The target is a DUF2917 domain-containing protein from Alcaligenaceae, possibly a single domain of it: MSFRLAGRSTMLLRRASGLRIVCHVGTLWVSEYRQPDDSVLHAGEAITVGSDRDVVLSGLPDAQVALIQVAGAP

The starting binder is a 117-residue nanobody (VHH): QLQLVESGGGLVQAGGSMRLSCAASGSISNYVMGWHRQAPGKQRELVAAIVSRAEIYDDSVKGRFTISRDNTKNTVYLQMNSLKVEDTAVYYCARHRYSGGREYTYWGQGTQVTVSS

Predicted complex (target, then binder):
Amino acid sequence: MSFRLAGRSTMLLRRASGLRIVCHVGTLWVSEYRQPDDSVLHAGEAITVGSDRDVVLSGLPDAQVALIQVAGAP
Amino acid sequence: QLQLVESGGGLVQAGGSMRLSCAASGSISNYVMGWHRQAPGKQRELVAAIVSRAEIYDDSVKGRFTISRDNTKNTVYLQMNSLKVEDTAVYYCARHRYSGGREYTYWGQGTQVTVSS
Repeated sequence: MSFRLAGRSTMLLRRASGLRIVCHVGTLWVSEYRQPDDSVLHAGEAITVGSDRDVVLSGLPDAQVALIQVAGAP
Repeated sequence: QLQLVESGGGLVQAGGSMRLSCAASGSISNYVMGWHRQAPGKQRELVAAIVSRAEIYDDSVKGRFTISRDNTKNTVYLQMNSLKVEDTAVYYCARHRYSGGREYTYWGQGTQVTVSS
């Protein structure tokens, strides 16, 4: 599933452990609730969500994002 | 061919609630299921999605909308609470698949939601 984040738009992910986040275009900020270190994904980069803590996605300033279910996730 | 049929839309007063349903003609179990909306003069935008146990929400609807699904009925739901006039749009159900580096999306025909003040 793909979508665009632009301007001040954000997306909340809940219970997303094992979900793969891909930045296709632009730059994506990935912030996990109560995690001190955020992740920044450039175009072509990906991260797998490691916990069920809430995740907020935002563009820096814009991003095209894909969410992909990873096989074998717990 | 897969068919998605939305229902439950209509007219509702601001502050009210409404539940949308999306009945699929085939299995939804291993797919990302999403609700998108398109307001007049705006582009279609993602509202909420569900994949496995993960729930995804646009910031404008978090805490007010809840996505859910019933895999035995091949049905996806959107519970909409505390509705605002800006939620007025045509709401589309979608089944998304990512395969071979490509995304394939099946769209429903949409259901109108109108929120009056």

The site comprises strand residues of the target (Met1 to Phe3, Thr10 to Arg14, Leu19, Ala66 and Leu67) and loop residues (Arg15 to Ser17, Asp52 and Gln69). The binder's CDR2 and adjoining framework pair backbone to backbone with the target's Thr10 to Arg14 strand, while all three CDRs meet target Met1. Numbering is sequential along each chain and follows no antibody scheme.

All structures and binding effects described here are computed, not measured. Each trial is compared with the reference, the best design so far, which is initially the starting binder.

## Trial 1: H96L

His96 in the binder's CDR3 rests against target Met1. The H96L swap is predicted to disfavor binding. Leu96 makes no steady target contact, and binder Leu46, Asp58 and Tyr98 lose their respective contacts with target Phe3, Met11 and Ile68. The histidine ring may help seat Met1 and the surrounding interface.

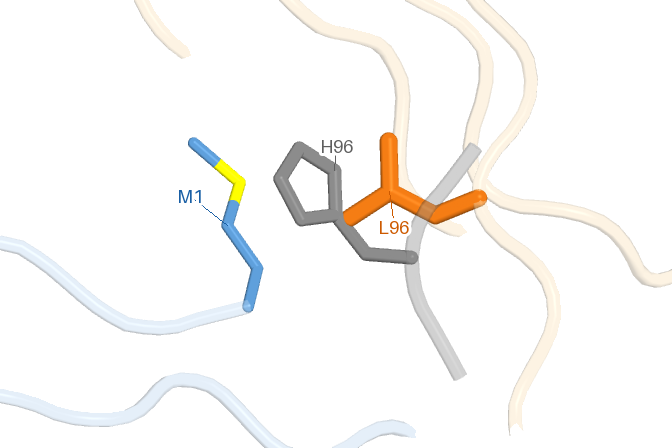
H96L beside target Met1, with the old side chain in gray, the new one in orange and the target in blue. These views use one predicted model apiece and draw its polar contacts as dashes; a bond that most other predictions lack is treated as absent in the text.

## Trial 2: Y57Q

Tyr57 in CDR2 forms a backbone hydrogen bond with target Leu12. Predicted affinity for the Y57Q variant goes down. Gln57 keeps that bond and also packs against Leu12, so the contacts do not explain the loss.

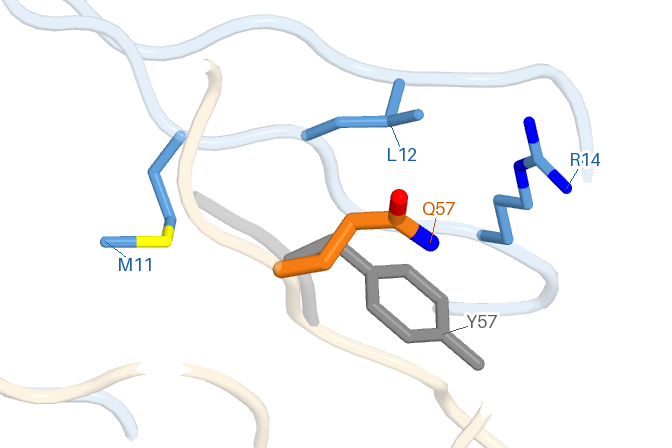
Y57Q with target Met11, Leu12 and Arg14.

## Trial 3: E103M

Glu103 in CDR3 lies against target Met1 and Ser2, hydrogen bonding to both backbones and to the serine side chain. Given E103M, computed binding drops sharply. The variant cannot be placed reliably on the target. Methionine has similar reach but no carboxylate, which suggests that the polar contacts matter.

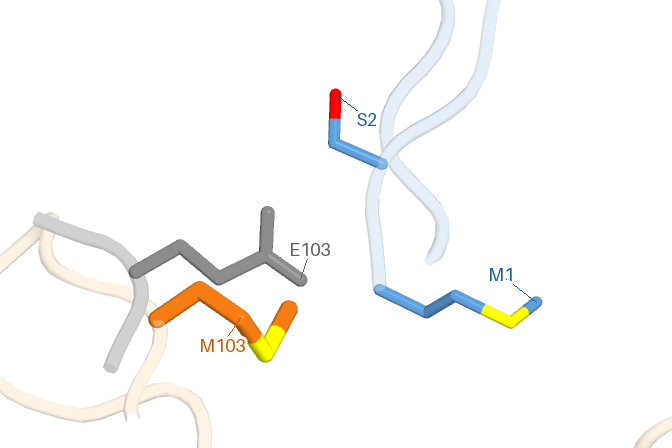
E103M with target Met1 and Ser2.

## Trial 4: E103S

E103S puts a short polar residue in place of the glutamate that holds target Met1 and Ser2. The modelled interface is plausibly less stable. Ser103 retains only a hydrogen bond to the Met1 backbone, which may be why it costs less than methionine.

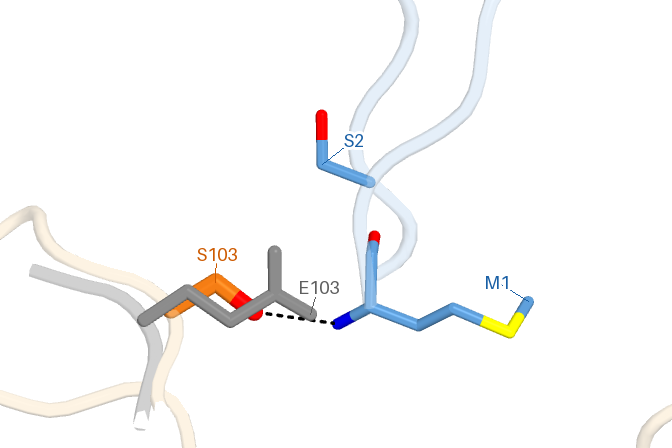
E103S next to target Met1 and Ser2.

## Trial 5: E103I

E103I replaces the same hydrogen bonding partner of target Met1 and Ser2 with a branched hydrocarbon. The swap is predicted to strongly disfavor binding. No dependable arrangement of the complex emerges, probably because isoleucine cannot supply the glutamate's hydrogen bonds.

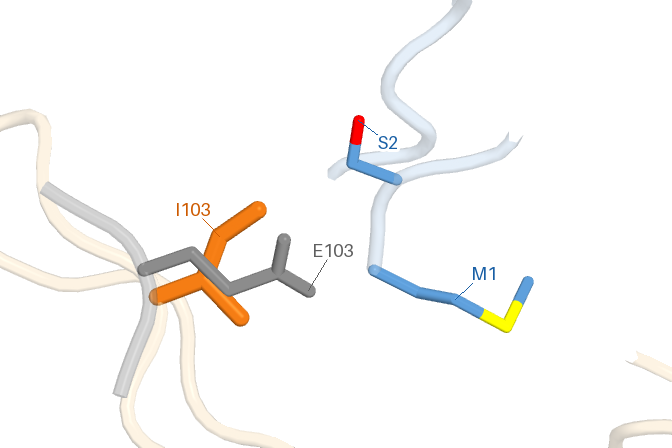
E103I alongside target Met1 and Ser2.

## Trial 6: H96M

H96M exchanges the binder histidine that touches target Met1 for a flexible thioether chain. Predicted affinity goes down steeply, and the binder's position is too uncertain to assign contacts. Taken with H96L, this suggests that hydrophobic bulk cannot stand in for the flat, polar ring.

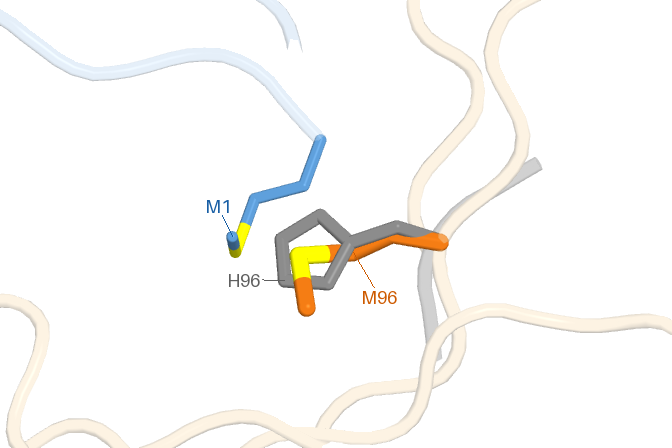
H96M with target Met1.

## Trial 7: I56M

Ile56 in CDR2 sits on a hydrophobic patch formed by target Met11, Leu13 and Leu67. With I56M, computed binding drops. Met56 keeps these partners and also reaches target Met1 and Phe3. A wider reach need not mean a better fit, and the stiffer, branched isoleucine may suit this strand position better.

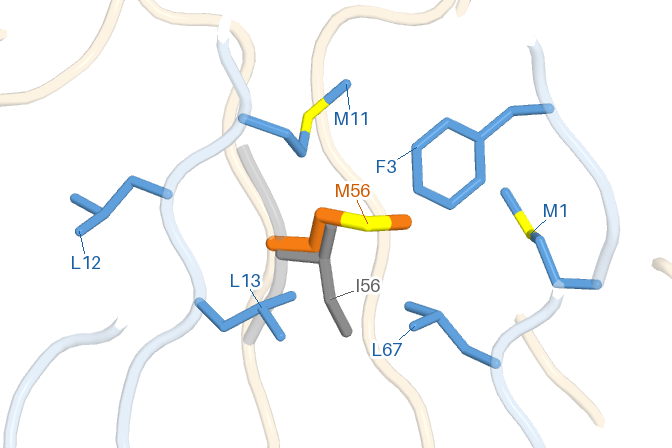
I56M among target Met1, Phe3, Met11, Leu12, Leu13 and Leu67.

## Trial 8: I56R

I56R brings a positive charge to the binder position facing target Met11, Leu13 and Leu67. The modelled interface is plausibly far less stable, with no well-defined binding geometry. The likely cause is the cost of burying a long, charged side chain among nonpolar ones.

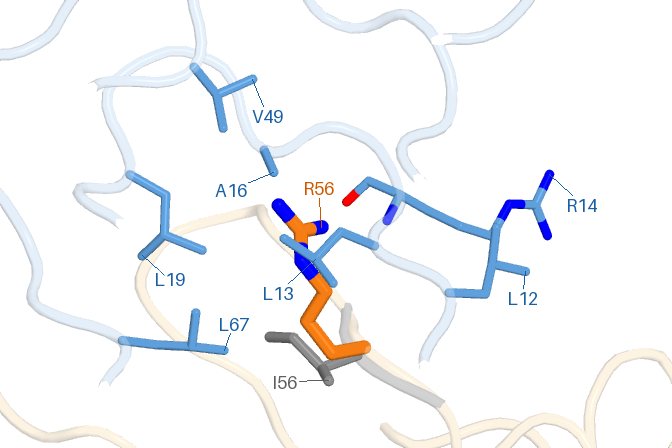
I56R overlaid on the reference pose, with target Leu12, Leu13, Arg14, Ala16, Leu19, Val49 and Leu67.

## Trial 9: A54D

Ala54 in CDR2 contacts target Ala16. The A54D swap is predicted to disfavor binding heavily, and no trustworthy placement results. Aspartate may be too large for the space, and its charge could be repelled by nearby target Asp52.

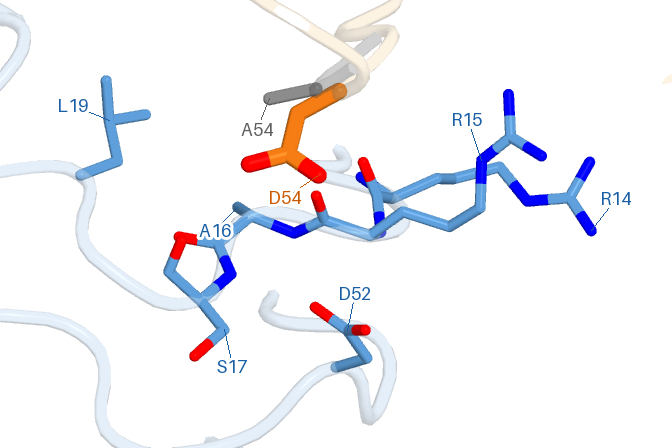
A54D overlaid on the reference pose, with target Arg14, Arg15, Ala16, Ser17, Leu19 and Asp52.

## Trial 10: S52G

Ser52 in the binder's CDR2 only grazes target Gln69. Predicted affinity for the S52G variant goes up, and it becomes the reference. Gly52 has the same marginal contact, so direct interactions do not account for the gain. Glycine may let the loop adopt a more comfortable backbone conformation.

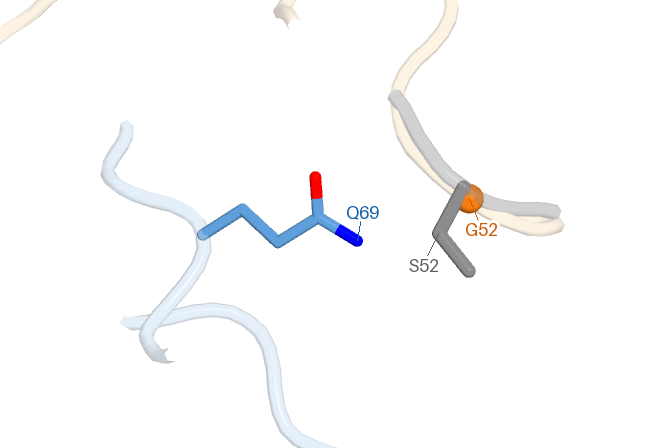
S52G near target Gln69.

## Trial 11: V51L

Val51 in CDR2 leans on target Gln69. With V51L added to the new reference, computed binding drops. Leu51 touches target Leu19 as well as Gln69, while binder Ile56 gains contact with target Met1, and binder Tyr57 with target Leu12 and Arg14. These additions leave the decline unexplained, although the larger side chain might strain the loop.

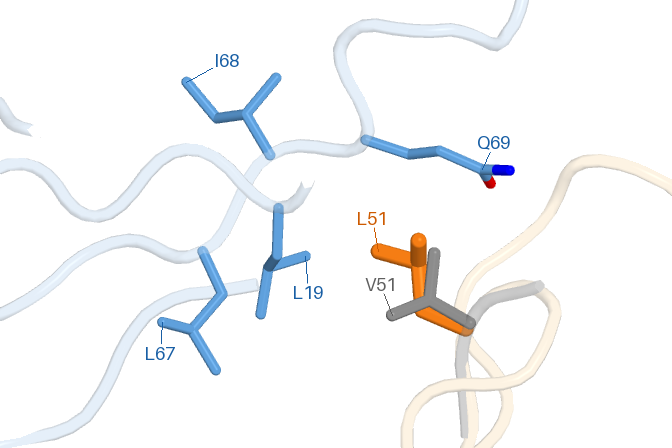
V51L with target Leu19, Leu67, Ile68 and Gln69.

## Trial 12: Y57P

Y57P alters the binder residue whose backbone pairs with target Leu12. After this swap, the modelled interface is plausibly much less stable, and the binder finds no reliable position. Proline lacks an amide hydrogen and restricts the backbone, so it probably disrupts the strand pairing.

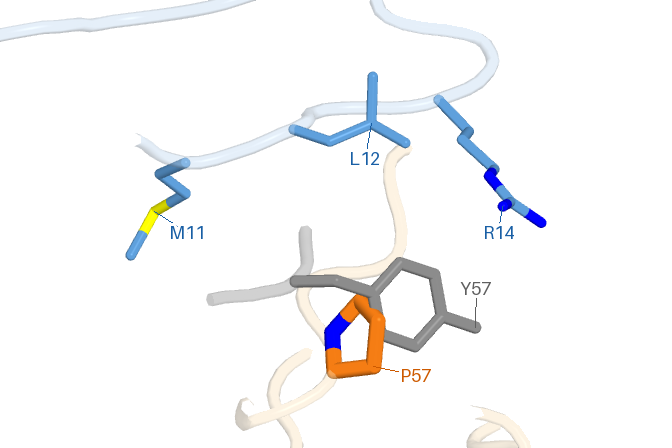
Y57P beside target Met11, Leu12 and Arg14.

## Trial 13: E103V

In the current reference, binder Glu103 touches target Met1 and Ser2 and hydrogen bonds to their backbones. E103V is predicted to strongly disfavor binding. Val103 still touches both residues but bonds to neither. As with methionine and isoleucine, the likely problem is a side chain without a suitable polar group.

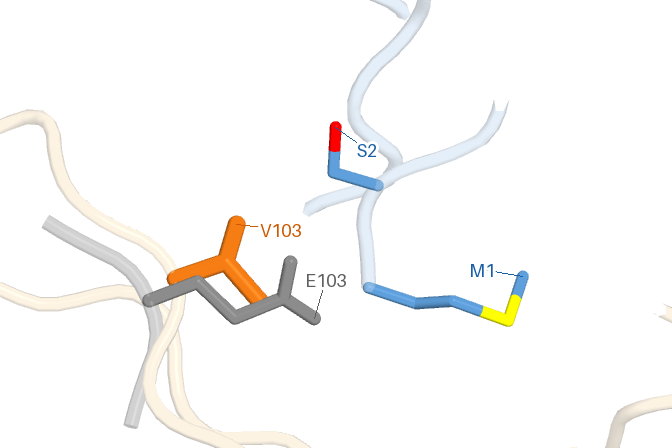
E103V with target Met1 and Ser2.

## Trial 14: R97Q

Arg97 in CDR3 contacts Pro74, the last residue of the target chain. Predicted affinity for the R97Q variant goes up, and the swap joins S52G in the reference. Gln97 has no persistent target contact, but binder Glu103 regains its hydrogen bond to the target Ser2 side chain. The benefit may be indirect, with removal of a positive charge leaving Glu103 better placed.

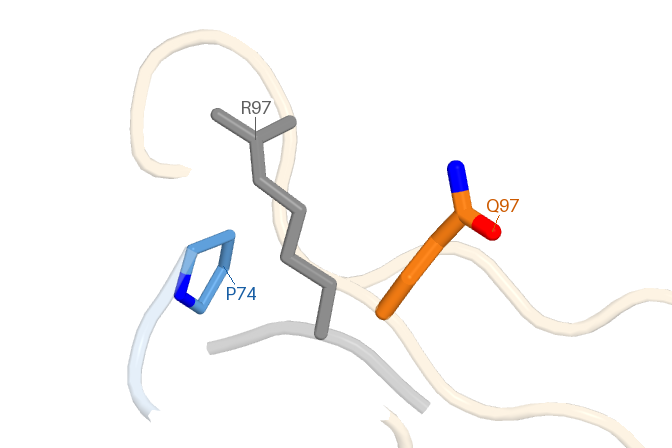
R97Q with target Pro74.

## Trial 15: A49L

Ala49 in the binder's CDR2 lies against target Met1. Given A49L, computed binding drops sharply. Leu49 still touches Met1, but binder Leu46 no longer does, and binder Glu103 loses its bond to the target Ser2 side chain. The added bulk probably displaces the target's first residues.

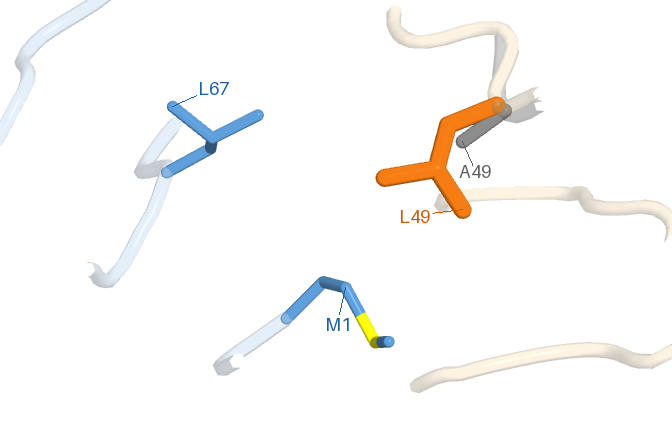
A49L with target Met1 and Leu67.

## Trial 16: V32A

Val32 in CDR1 also borders target Met1. After V32A, the modelled interface is plausibly more stable, and the swap is carried forward. Ala32 keeps the contact, and binder Val51 now reaches Met1 too. The smaller side chain may let the methionine settle further into the binder surface.

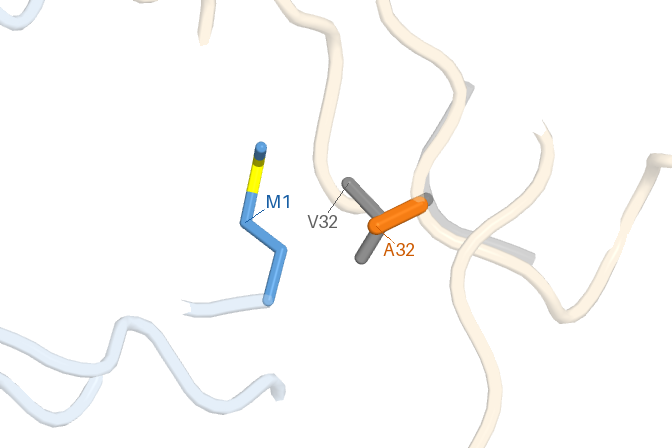
V32A beside target Met1.

## Trial 17: Y57W

Binder Tyr57 now rests against target Arg14 in addition to its backbone bond with target Leu12. Y57W is predicted to disfavor binding. Trp57 preserves both interactions, but binder Asp59 loses a hydrogen bond to target Thr10. The larger ring may shift that end of the paired strands.

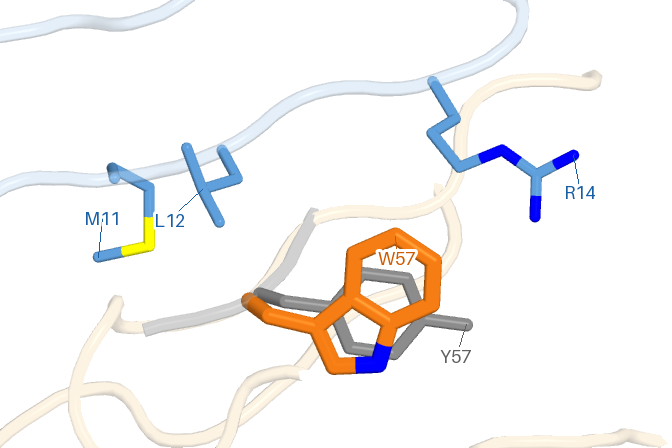
Y57W with target Met11, Leu12 and Arg14.

## The resulting design

The best design carries V32A/S52G/R97Q. It is predicted to bind far better than the starting binder, and its interface is modelled with confidence.

Its sequence is: QLQLVESGGGLVQAGGSMRLSCAASGSISNYAMGWHRQAPGKQRELVAAIVGRAEIYDDSVKGRFTISRDNTKNTVYLQMNSLKVEDTAVYYCARHQYSGGREYTYWGQGTQVTVSS

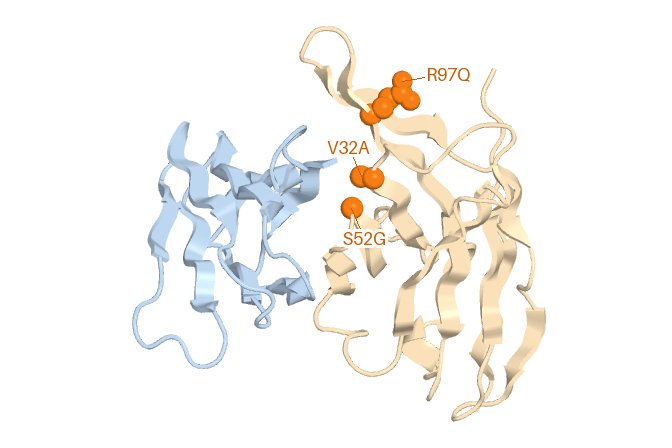
The whole final complex, with the target in pale blue, the binder in pale orange and the V32A/S52G/R97Q positions as orange spheres.

The predictions favor a binder that pairs with the target's exposed strand, joining the backbones of binder Glu55, Tyr57 and Asp59 to target Arg14, Leu12 and Thr10, respectively. At binder position 57, tyrosine is preferred to glutamine, tryptophan and especially proline. Position 56 is best served by the branched, nonpolar isoleucine over target Met11, Leu13 and Leu67, and position 54 by a small, uncharged residue against target Ala16. Valine is favored over leucine at binder position 51, and glycine over serine at 52. Salt bridges from binder Arg53 to target Asp52 and from binder Glu55 to target Arg15 flank this region, though no trial tests them.

The predictions also favor a close but uncrowded pocket for target Met1, lined by binder Leu46, Val51 and His96, with small alanines at positions 32 and 49. Binder position 103 needs to hydrogen bond to the start of the target chain, which glutamate does best among the residues tried, and neutral glutamine is preferred to arginine at 97. The binder changes to avoid are nonpolar residues at 103, leucine or methionine at 96, bulk at 49, aspartate at 54, arginine at 56 and proline in the paired strand.